Lessons from swapping residues in a nanobody against an MGMT family protein

The target is an MGMT family protein from a Bryobacteraceae bacterium, possibly a single domain of it: MKLEEFRAIVRCIERGQVMTYAQVAAAAGYPTGARQVVWSLKACPPDVPWHRVVGKGLEVRLSGLPGLEQITRLELEGWRVRGRKLVRLEEESQSQLKAPRTTRRKNAAKTW

The starting nanobody, numbered sequentially along its chain: QVQLQESGGGLVQPGGSLRLSCAASGRTSGPYMHSWFRQAPGKEREFVAVANFGIGLTFYADSVQGRFTVSRDDAKNTVYLQMNSLKPEDTAVYYCAIIELNRYSEETIYWGQGTQVTVSA

This is the structural model for those sequences.
């Protein structure tokens, strides 16, 4: 069982970052094991940041209270969630490519 | 995109050491992790190690803990797997991977082609 390997990989996800279930499975050498990743995170120890693992397209797949908890934690870590999808401002994406504000956003300057 | 090339494999006696290299060409557009895994013929792929060098975290499979170490040389864009106290059961093709974080696309995992490690008397 790859339970502990999936959890170990998830522990390496930094605050403000996310992986998909498929990426966690692939990083453990099981690229078809996304369902097993989901299972491994349902009852994981509290130090495993399960909320940083989302579905394809950066979508929250959990429903009900666990889904609400996941969204809440992600927003506290700097994500914006619209419906189920994690949204990142293009300016934040571009901050990895440049220092000053780009013109693709019309509002106040934001550099990272 | 990123292309990965493993090197440093070979034949070694039990108790010996090898250092594998995973050289990357190209750049990711954001944060990433490195992973090492291995596969012996006819067996499933086996996790070896994962590292997020940006935050200084690594994890190792129990079977290699204390014997293998992952490190990075940023100047060479290369990650290393130092393998000490090698055992016959470490014989496998070793692969490295880069996993880009925070990406909407599923095509965000890059794989090397592997390097053979053989541990035999």
């Amino acid at each position: 069982m790859k339970l502990e390997e999936f959890r170990a990989i998830v522990r390496c996800i930094e605050r403000g970052q996310v992986m998909t279930y498929a990426q966690v499975a692939a990083a453990a050498g099981y690229p078809t094991g996304a369902r097993q990743v989901v299972w491994s995170l349902k009852a994981c120890p509290p130090d495993v940041p399960w909320h940083r693992v989302v579905g394809k397209g950066l979508e929250v797949r959990l429903s009900g209270l666990p889904g609400l908890e996941q969204i809440t934690r992600l927003e506290l870590e700097g994500w914006r969630v619209r419906g189920r999808k994690l949204v990142r401002l293009e300016e934040e994406s571009q901050s990895q490519l440049k220092a000053p504000r780009t013109t693709r956003r019309k509002n106040a300057a934001k550099t990272w | 995109q990123v292309q990965l090339q493993e090197s440093g494999g070979g034949l070694v006696q039990p108790g010996g050491s090898l250092r594998l290299s995973c050289a990357a060409s190209g750049r990711t557009s954001g944060p990433y992790m490195h992973s090492w895994f291995r596969q012996a013929p006819g067996k499933e792929r086996e996790f070896v190690a994962v590292a997020n060098f940006g935050i200084g975290l690594t994890f190792y499979a129990d079977s290699v803990q204390g014997r293998f170490t992952v490190s990075r040389d940023d100047a060479k864009n290369t990650v290393y797997l130092q393998m000490n106290s090698l055992k016959p059961e470490d014989t496998a093709v070793y692969y490295c991977a880069i996993i880009e974080l925070n990406r909407y696309s599923e095509e965000t995992i890059y794989w090397g082609q592997g390097t053979q490690v053989t541990v035999s008397a």

Every structure and binding effect described here is a computational prediction, not a measurement.

Q: Is V50F, in the binder's CDR2, predicted to favour binding or disfavour it?

A: It strongly disfavours it. Val50 rests against Ile9 in a target helix, whereas with phenylalanine the model cannot place the binder reliably. Both side chains are hydrophobic, so the likely trouble is size: a rigid ring where a small branched group fits.

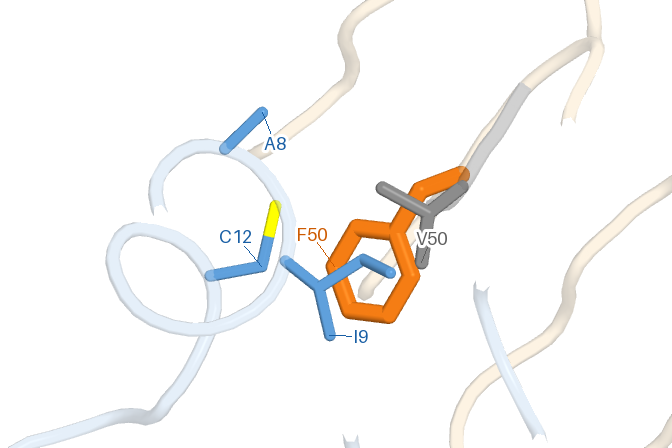
V50F overlaid on the earlier pose near target Ala8, Ile9 and Cys12, with the old side chain gray, the new one orange and target residues blue. These views use one predicted model apiece and draw its polar contacts as dashes; the discussion ignores those that don't recur across predictions.

Q: Hypothetically, would N52W, also in CDR2, make this binder worse at binding the target or better?

A: Much worse, by prediction. Asn52 lies against target Cys12 and hydrogen bonds to its backbone. The variant has no dependable pose to inspect, but a bulky indole probably cannot reproduce the small amide's close polar fit.

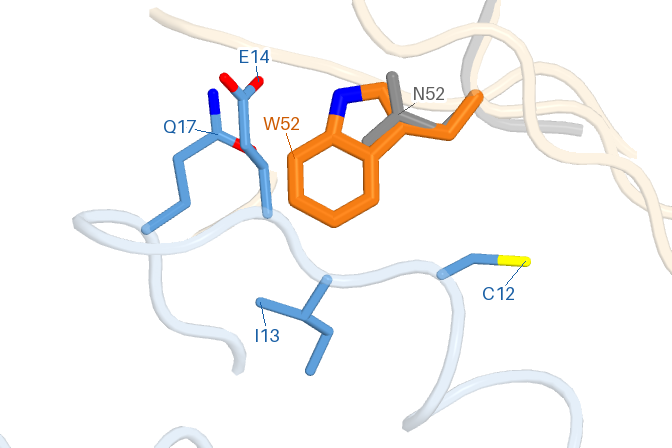
N52W overlaid on the earlier pose near target Cys12, Ile13, Glu14 and Gln17.

Q: If P31N were made in CDR1, would you expect a stronger or weaker binder?

A: Far weaker, in the model. Pro31 leans on target Gln17, which asparagine only grazes. The binder shifts, and although its Phe37 gains contact with target Ala27 and Ala28, its CDR3 loses hydrogen bonds to the backbone of target Val18 and Leu86. The cost may lie in those more distant changes.

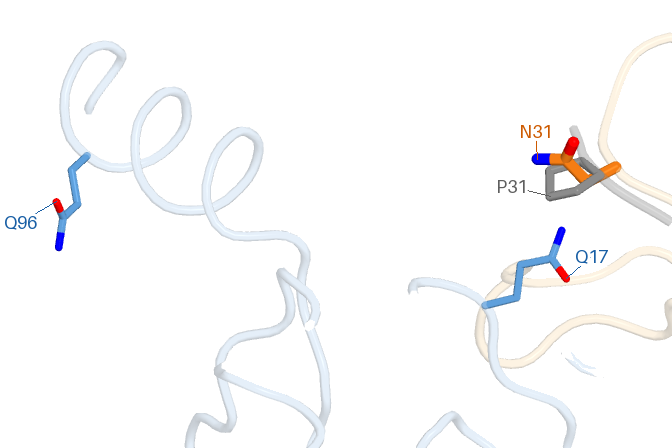
P31N with target Gln17 and Gln96.

Q: Does I99H, in CDR3, favour predicted binding or disfavour it?

A: It disfavours it heavily. Ile99 covers Gln23 and Ala27 on a target helix, and with histidine no trustworthy pose emerges. A flat, polar ring is plausibly a poor substitute for branched hydrocarbon against an alanine methyl group.

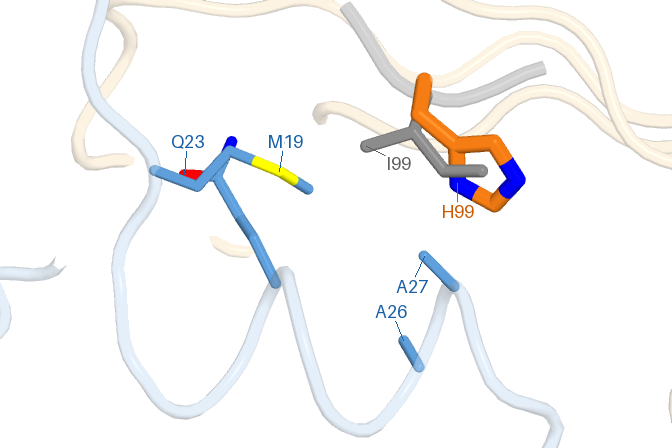
I99H with target Met19, Gln23, Ala26 and Ala27.

Q: Would P31S+Y104D, in CDR1 and CDR3, make the modelled binding worse or better?

A: Better, and this becomes the current lead. Ser31 only brushes target Gln17. Tyr104 touched target Leu58 and hydrogen bonded to the backbone of Leu86 and Arg88; Asp104 settles against target Thr20, Gly57 and Leu58, bonding to the Gly57 backbone. The pose shifts, adding hydrogen bonds from binder Asn52 to target Gln17 and from the binder's Arg103 backbone to target Gln23. A short carboxylate suits a backbone NH, but neither swap can be credited alone.

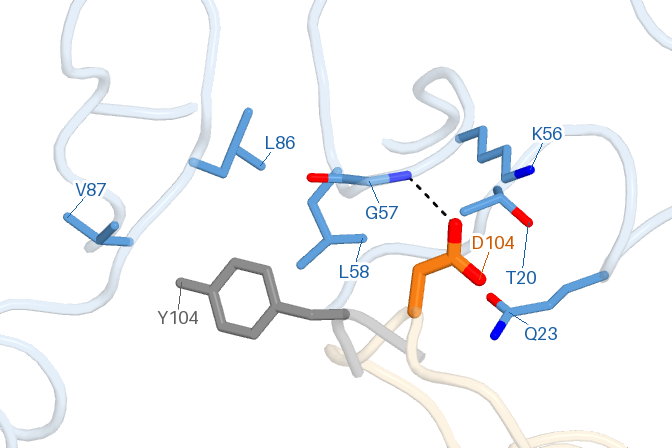
Y104D with target Thr20, Gly57, Leu58 and Leu86.

Q: If D104N were made in that lead, would you call the predicted result a stronger or weaker binder?

A: Weaker. Asn104 stays beside target Gly57 and Leu58 but loses the Gly57 hydrogen bond and the contact with Thr20. Since the two side chains are nearly the same shape, the charged carboxylate seems to be the better partner for this loop.

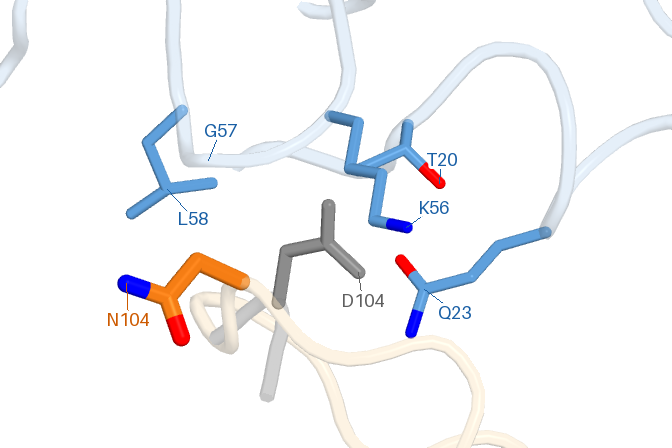
D104N with target Thr20, Gly57 and Leu58.

Q: Should we expect T58A, in CDR2, to favour binding or disfavour it?

A: Neither, it seems, so the current lead stays. The binder's Thr58 hardly reaches target Cys12, and alanine makes no lasting contact. The pose moves, but this side chain apparently had little to lose.

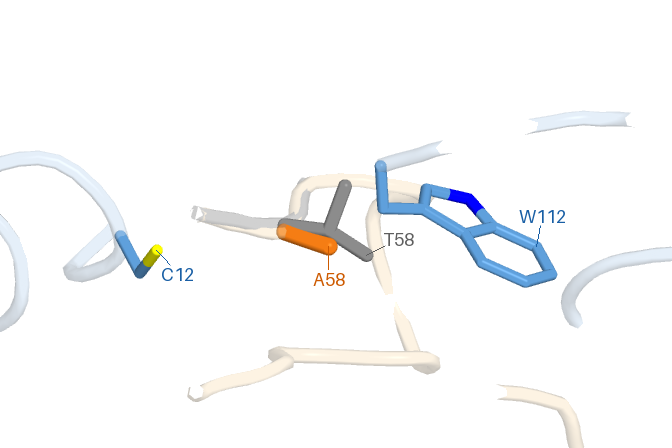
T58A with target Cys12 and Trp112, the old binder overlaid on the new pose.

Q: Hypothetically, would L57I, next door in CDR2, make this binder worse or better?

A: Worse, the prediction says. Leucine and isoleucine both lie against target Cys12, and binder Met33 even regains a contact with target Ile13. The contacts do not explain this result.

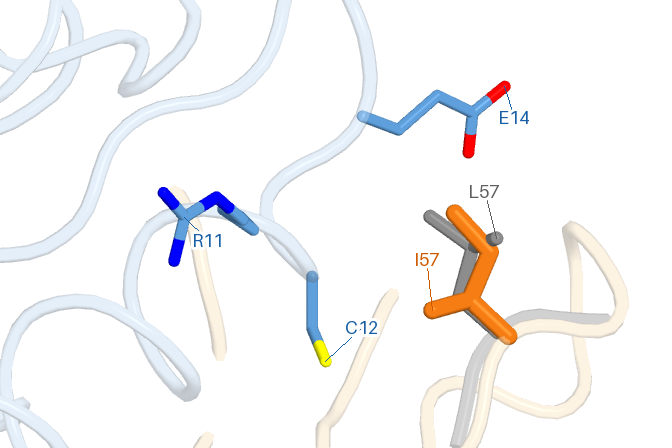
L57I with target Arg11, Cys12 and Glu14.

Q: If I99M+N102S were made in CDR3, would you expect a stronger or weaker binder?

A: Much weaker, as computed. Met99 keeps target Gln23 but trades Ala27 for Met19, and binder Ser35 loses its hydrogen bond to the Ala27 backbone. Ser102 preserves the asparagine's hydrogen bonds to target Val18 and its contact with Trp79. Loosening around Ala27 is a plausible cause, though the two swaps cannot be separated.

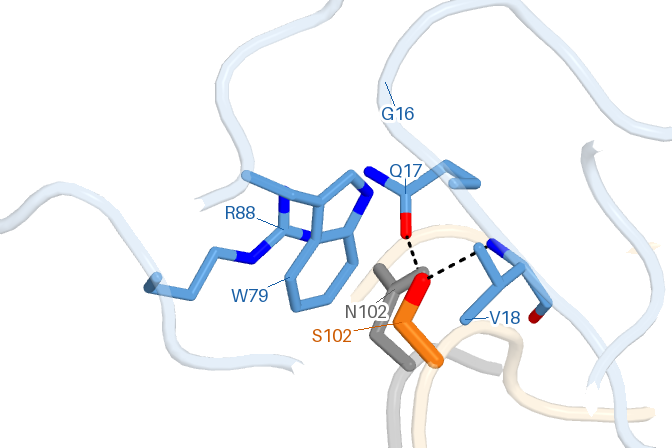
N102S with target Gln17, Val18 and Trp79.

Q: Is L57E+R103M, in CDR2 and CDR3, predicted to favour binding or disfavour it?

A: It disfavours it. Glu57 still touches target Cys12 but brings negative charge near target Glu14. Met103 lacks the backbone hydrogen bond that Arg103 made to target Gln23, and binder Asp104 lets go of target Gly57. Either swap could be responsible, and new salt bridges to target Lys56 and Lys85 do not make up the difference.

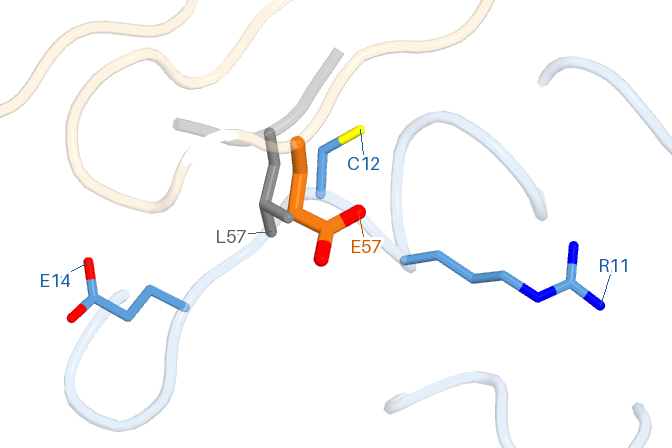
L57E with target Arg11, Cys12 and Glu14.

Q: Would D104P, in CDR3, leave this binder worse or better in the model?

A: Far worse. Of the aspartate's target partners, proline keeps only Leu58, giving up Thr20 and the hydrogen bond to Gly57. Binder Arg103 and Thr108 also lose their bonds to target Gln23. Proline has no polar side chain and restricts the backbone, so it may both remove an anchor and bend the loop.

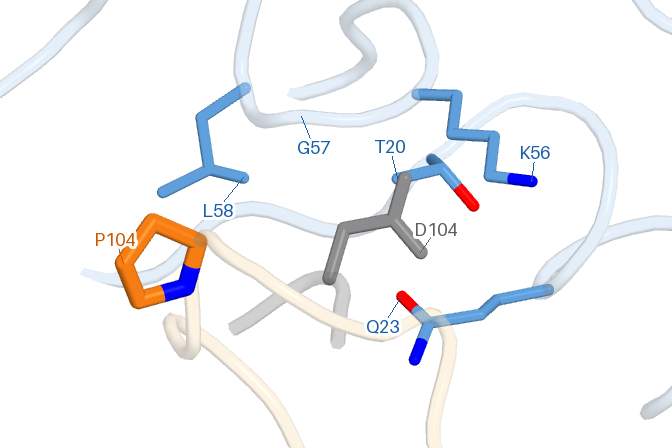
D104P with target Thr20, Gln23, Gly57 and Leu58.

Q: If N102E were made in CDR3, would the predicted binder be stronger or weaker?

A: Weaker by a wide margin. Asn102 nestles against target Gln17 and Trp79 and hydrogen bonds to the Val18 backbone through both its main chain and side chain. Glutamate loses this hold, the pose shifts, and binder Asp104 parts from target Gly57. Serine kept the Val18 bonds, which suggests the site suits a short side chain that can donate a hydrogen bond, as glutamate cannot.

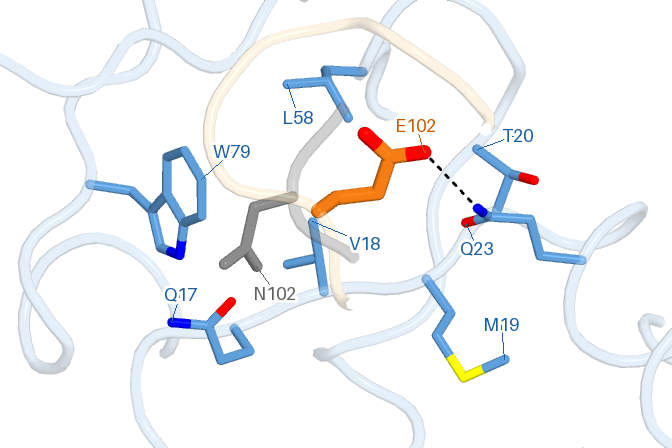
N102E with target Gln17, Val18 and Trp79.

Q: Does I109M, late in CDR3, favour modelled binding or disfavour it?

A: It sharply disfavours it. Ile109 sits on target Gln23 and Ala26, while methionine slides to Ala26 and Ala27. Binder Ser35 loses its contact and hydrogen bond with Ala27. The longer, more flexible chain may intrude where the serine sat.

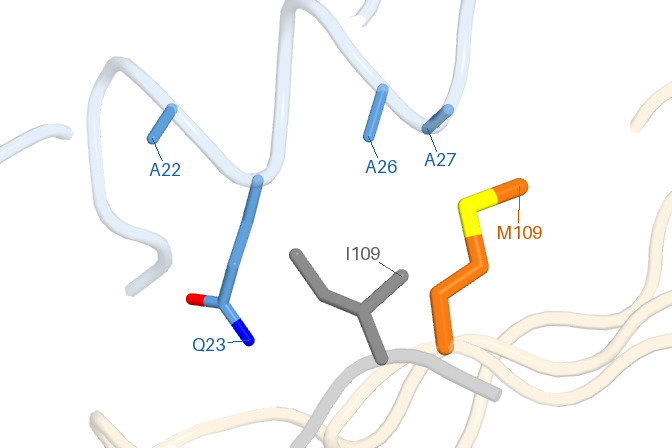
I109M with target Gln23, Ala26 and Ala27.

Q: Hypothetically, would S31Y+F59I, in CDR1 and CDR2, make binding worse or better?

A: Worse, according to the prediction. Tyr31 meets target Gln17 more fully than serine does, and Ile59 touches target Cys12 as well as the phenylalanine's partner, Ala8. These added contacts do not account for the decline, and we cannot tell which swap causes it.

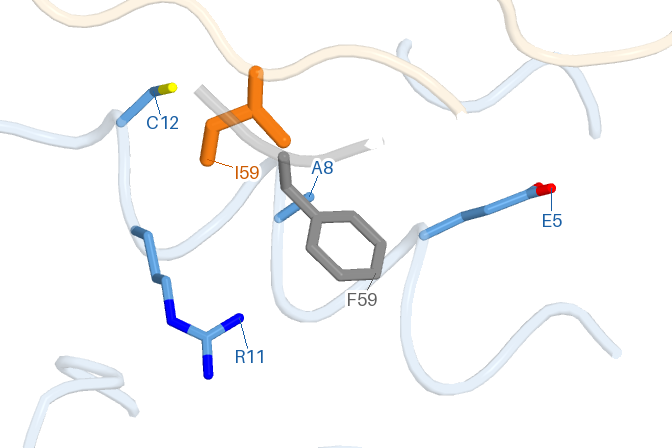
F59I with target Glu5, Ala8, Arg11 and Cys12.

Q: If S35K were made in CDR1, would you expect a stronger or weaker binder?

A: Far weaker, in the model. Ser35 tucks against target Ala27 and hydrogen bonds to its backbone; with lysine, no reliable arrangement of the complex is found. There is probably too little room at this helix end for a long, charged side chain.

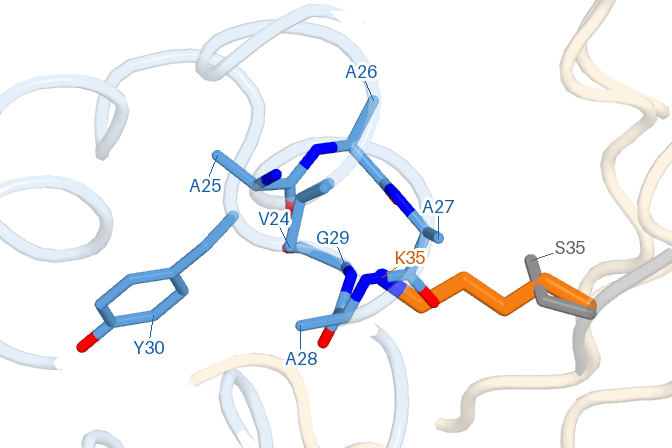
S35K overlaid on the earlier pose near target Ala26, Ala27, Ala28 and Gly29.

Q: Is L57K, in CDR2, predicted to favour binding or disfavour it?

A: It favours it, and the swap joins the current lead. Lys57 keeps the leucine's contact with target Cys12, and adds a hydrogen bond to the Arg11 backbone and a salt bridge with Glu14. Its hydrocarbon stem seems to do leucine's job while its charged tip reaches polar partners.

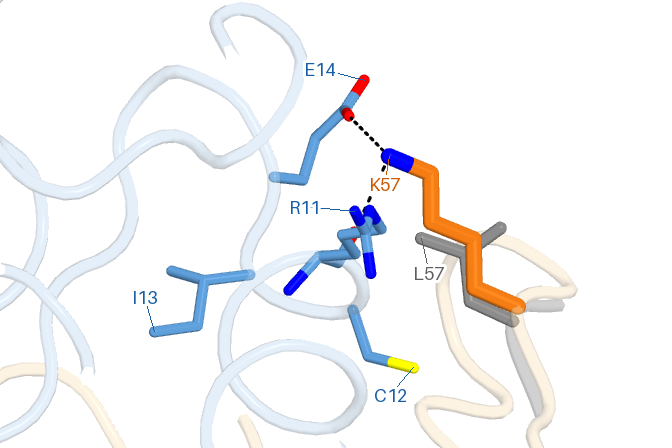
L57K with target Arg11, Cys12 and Glu14.

Q: Would K57Y, at the same position, make the computed binding worse or better?

A: Much worse. Tyrosine lies against target Arg11 and Cys12 but makes neither the hydrogen bond nor the salt bridge, and binder Ser35 detaches from target Ala27. This supports the inference that lysine's charged tip matters more than covering surface.

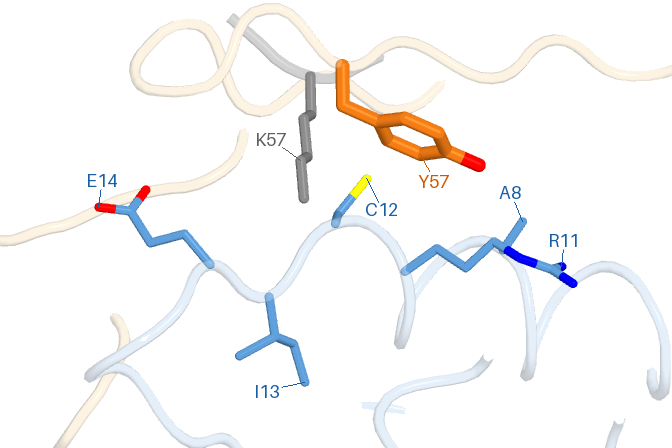
K57Y with target Arg11, Cys12 and Glu14.

Q: If E107M were made in CDR3, would you call the predicted result a stronger or weaker binder?

A: Stronger, so it becomes the current lead. Glu107 has no consistent target partner, whereas methionine rests against target Gln23. The pose shifts: binder Val50 gains target Ala8, while binder Ser35 leaves target Ala27 and binder Met33 leaves target Met19. Replacing an idle charge with a flexible hydrophobic chain may help, though the rearrangement could matter as much.

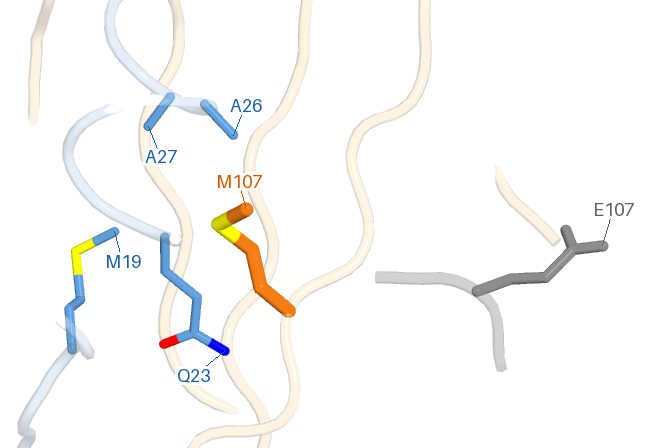
E107M with target Met19, Gln23, Ala26 and Ala27, the old binder overlaid on the new pose.

The best design overall carries P31S+L57K+Y104D+E107M. It is predicted to bind far better than the start, with a confidently modelled interface: QVQLQESGGGLVQPGGSLRLSCAASGRTSGSYMHSWFRQAPGKEREFVAVANFGIGKTFYADSVQGRFTVSRDDAKNTVYLQMNSLKPEDTAVYYCAIIELNRDSEMTIYWGQGTQVTVSA

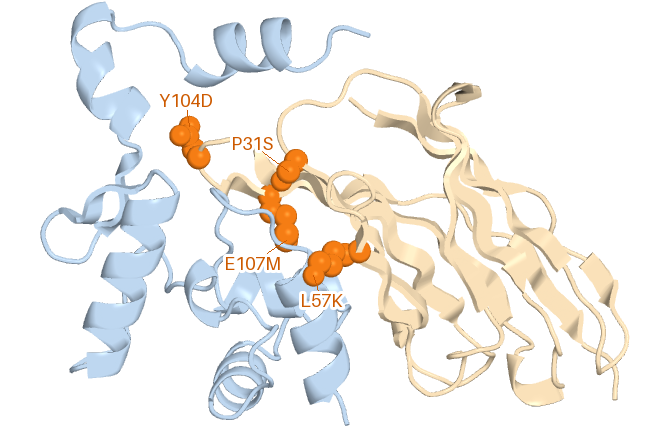
The whole final complex, with the target pale blue, the binder pale orange and side chains that differ from the start as orange spheres.

So what does this target want? Around its Ala8, Ile9 and Cys12, the predictions favour a compact hydrophobic residue at binder position 50 and a small hydrogen-bonding one at 52, with Met33 and Phe59 alongside. At binder position 57 they favour lysine, within reach of target Glu14. Along the target helix from Gln23 to Ala27, they favour isoleucine at binder positions 99 and 109, methionine at 107 and a small residue at 35. In CDR3 they also favour keeping Asn102, and prefer aspartate at 104 to asparagine or proline.

Those preferences are firmer than any single contact. In the final model, Lys57 and Asn102 no longer show their earlier bonds, and Asp104 lies near the like-charged target Glu91. Binder Ser105 now hydrogen bonds to the target's Val18 backbone, and binder Arg103 forms a salt bridge with target Glu90.

The predictions argue against large rings at binder positions 50, 52 and 57, histidine at 99, long charged side chains at 35 and 102, and assuming that one hydrophobic residue can stand in for another.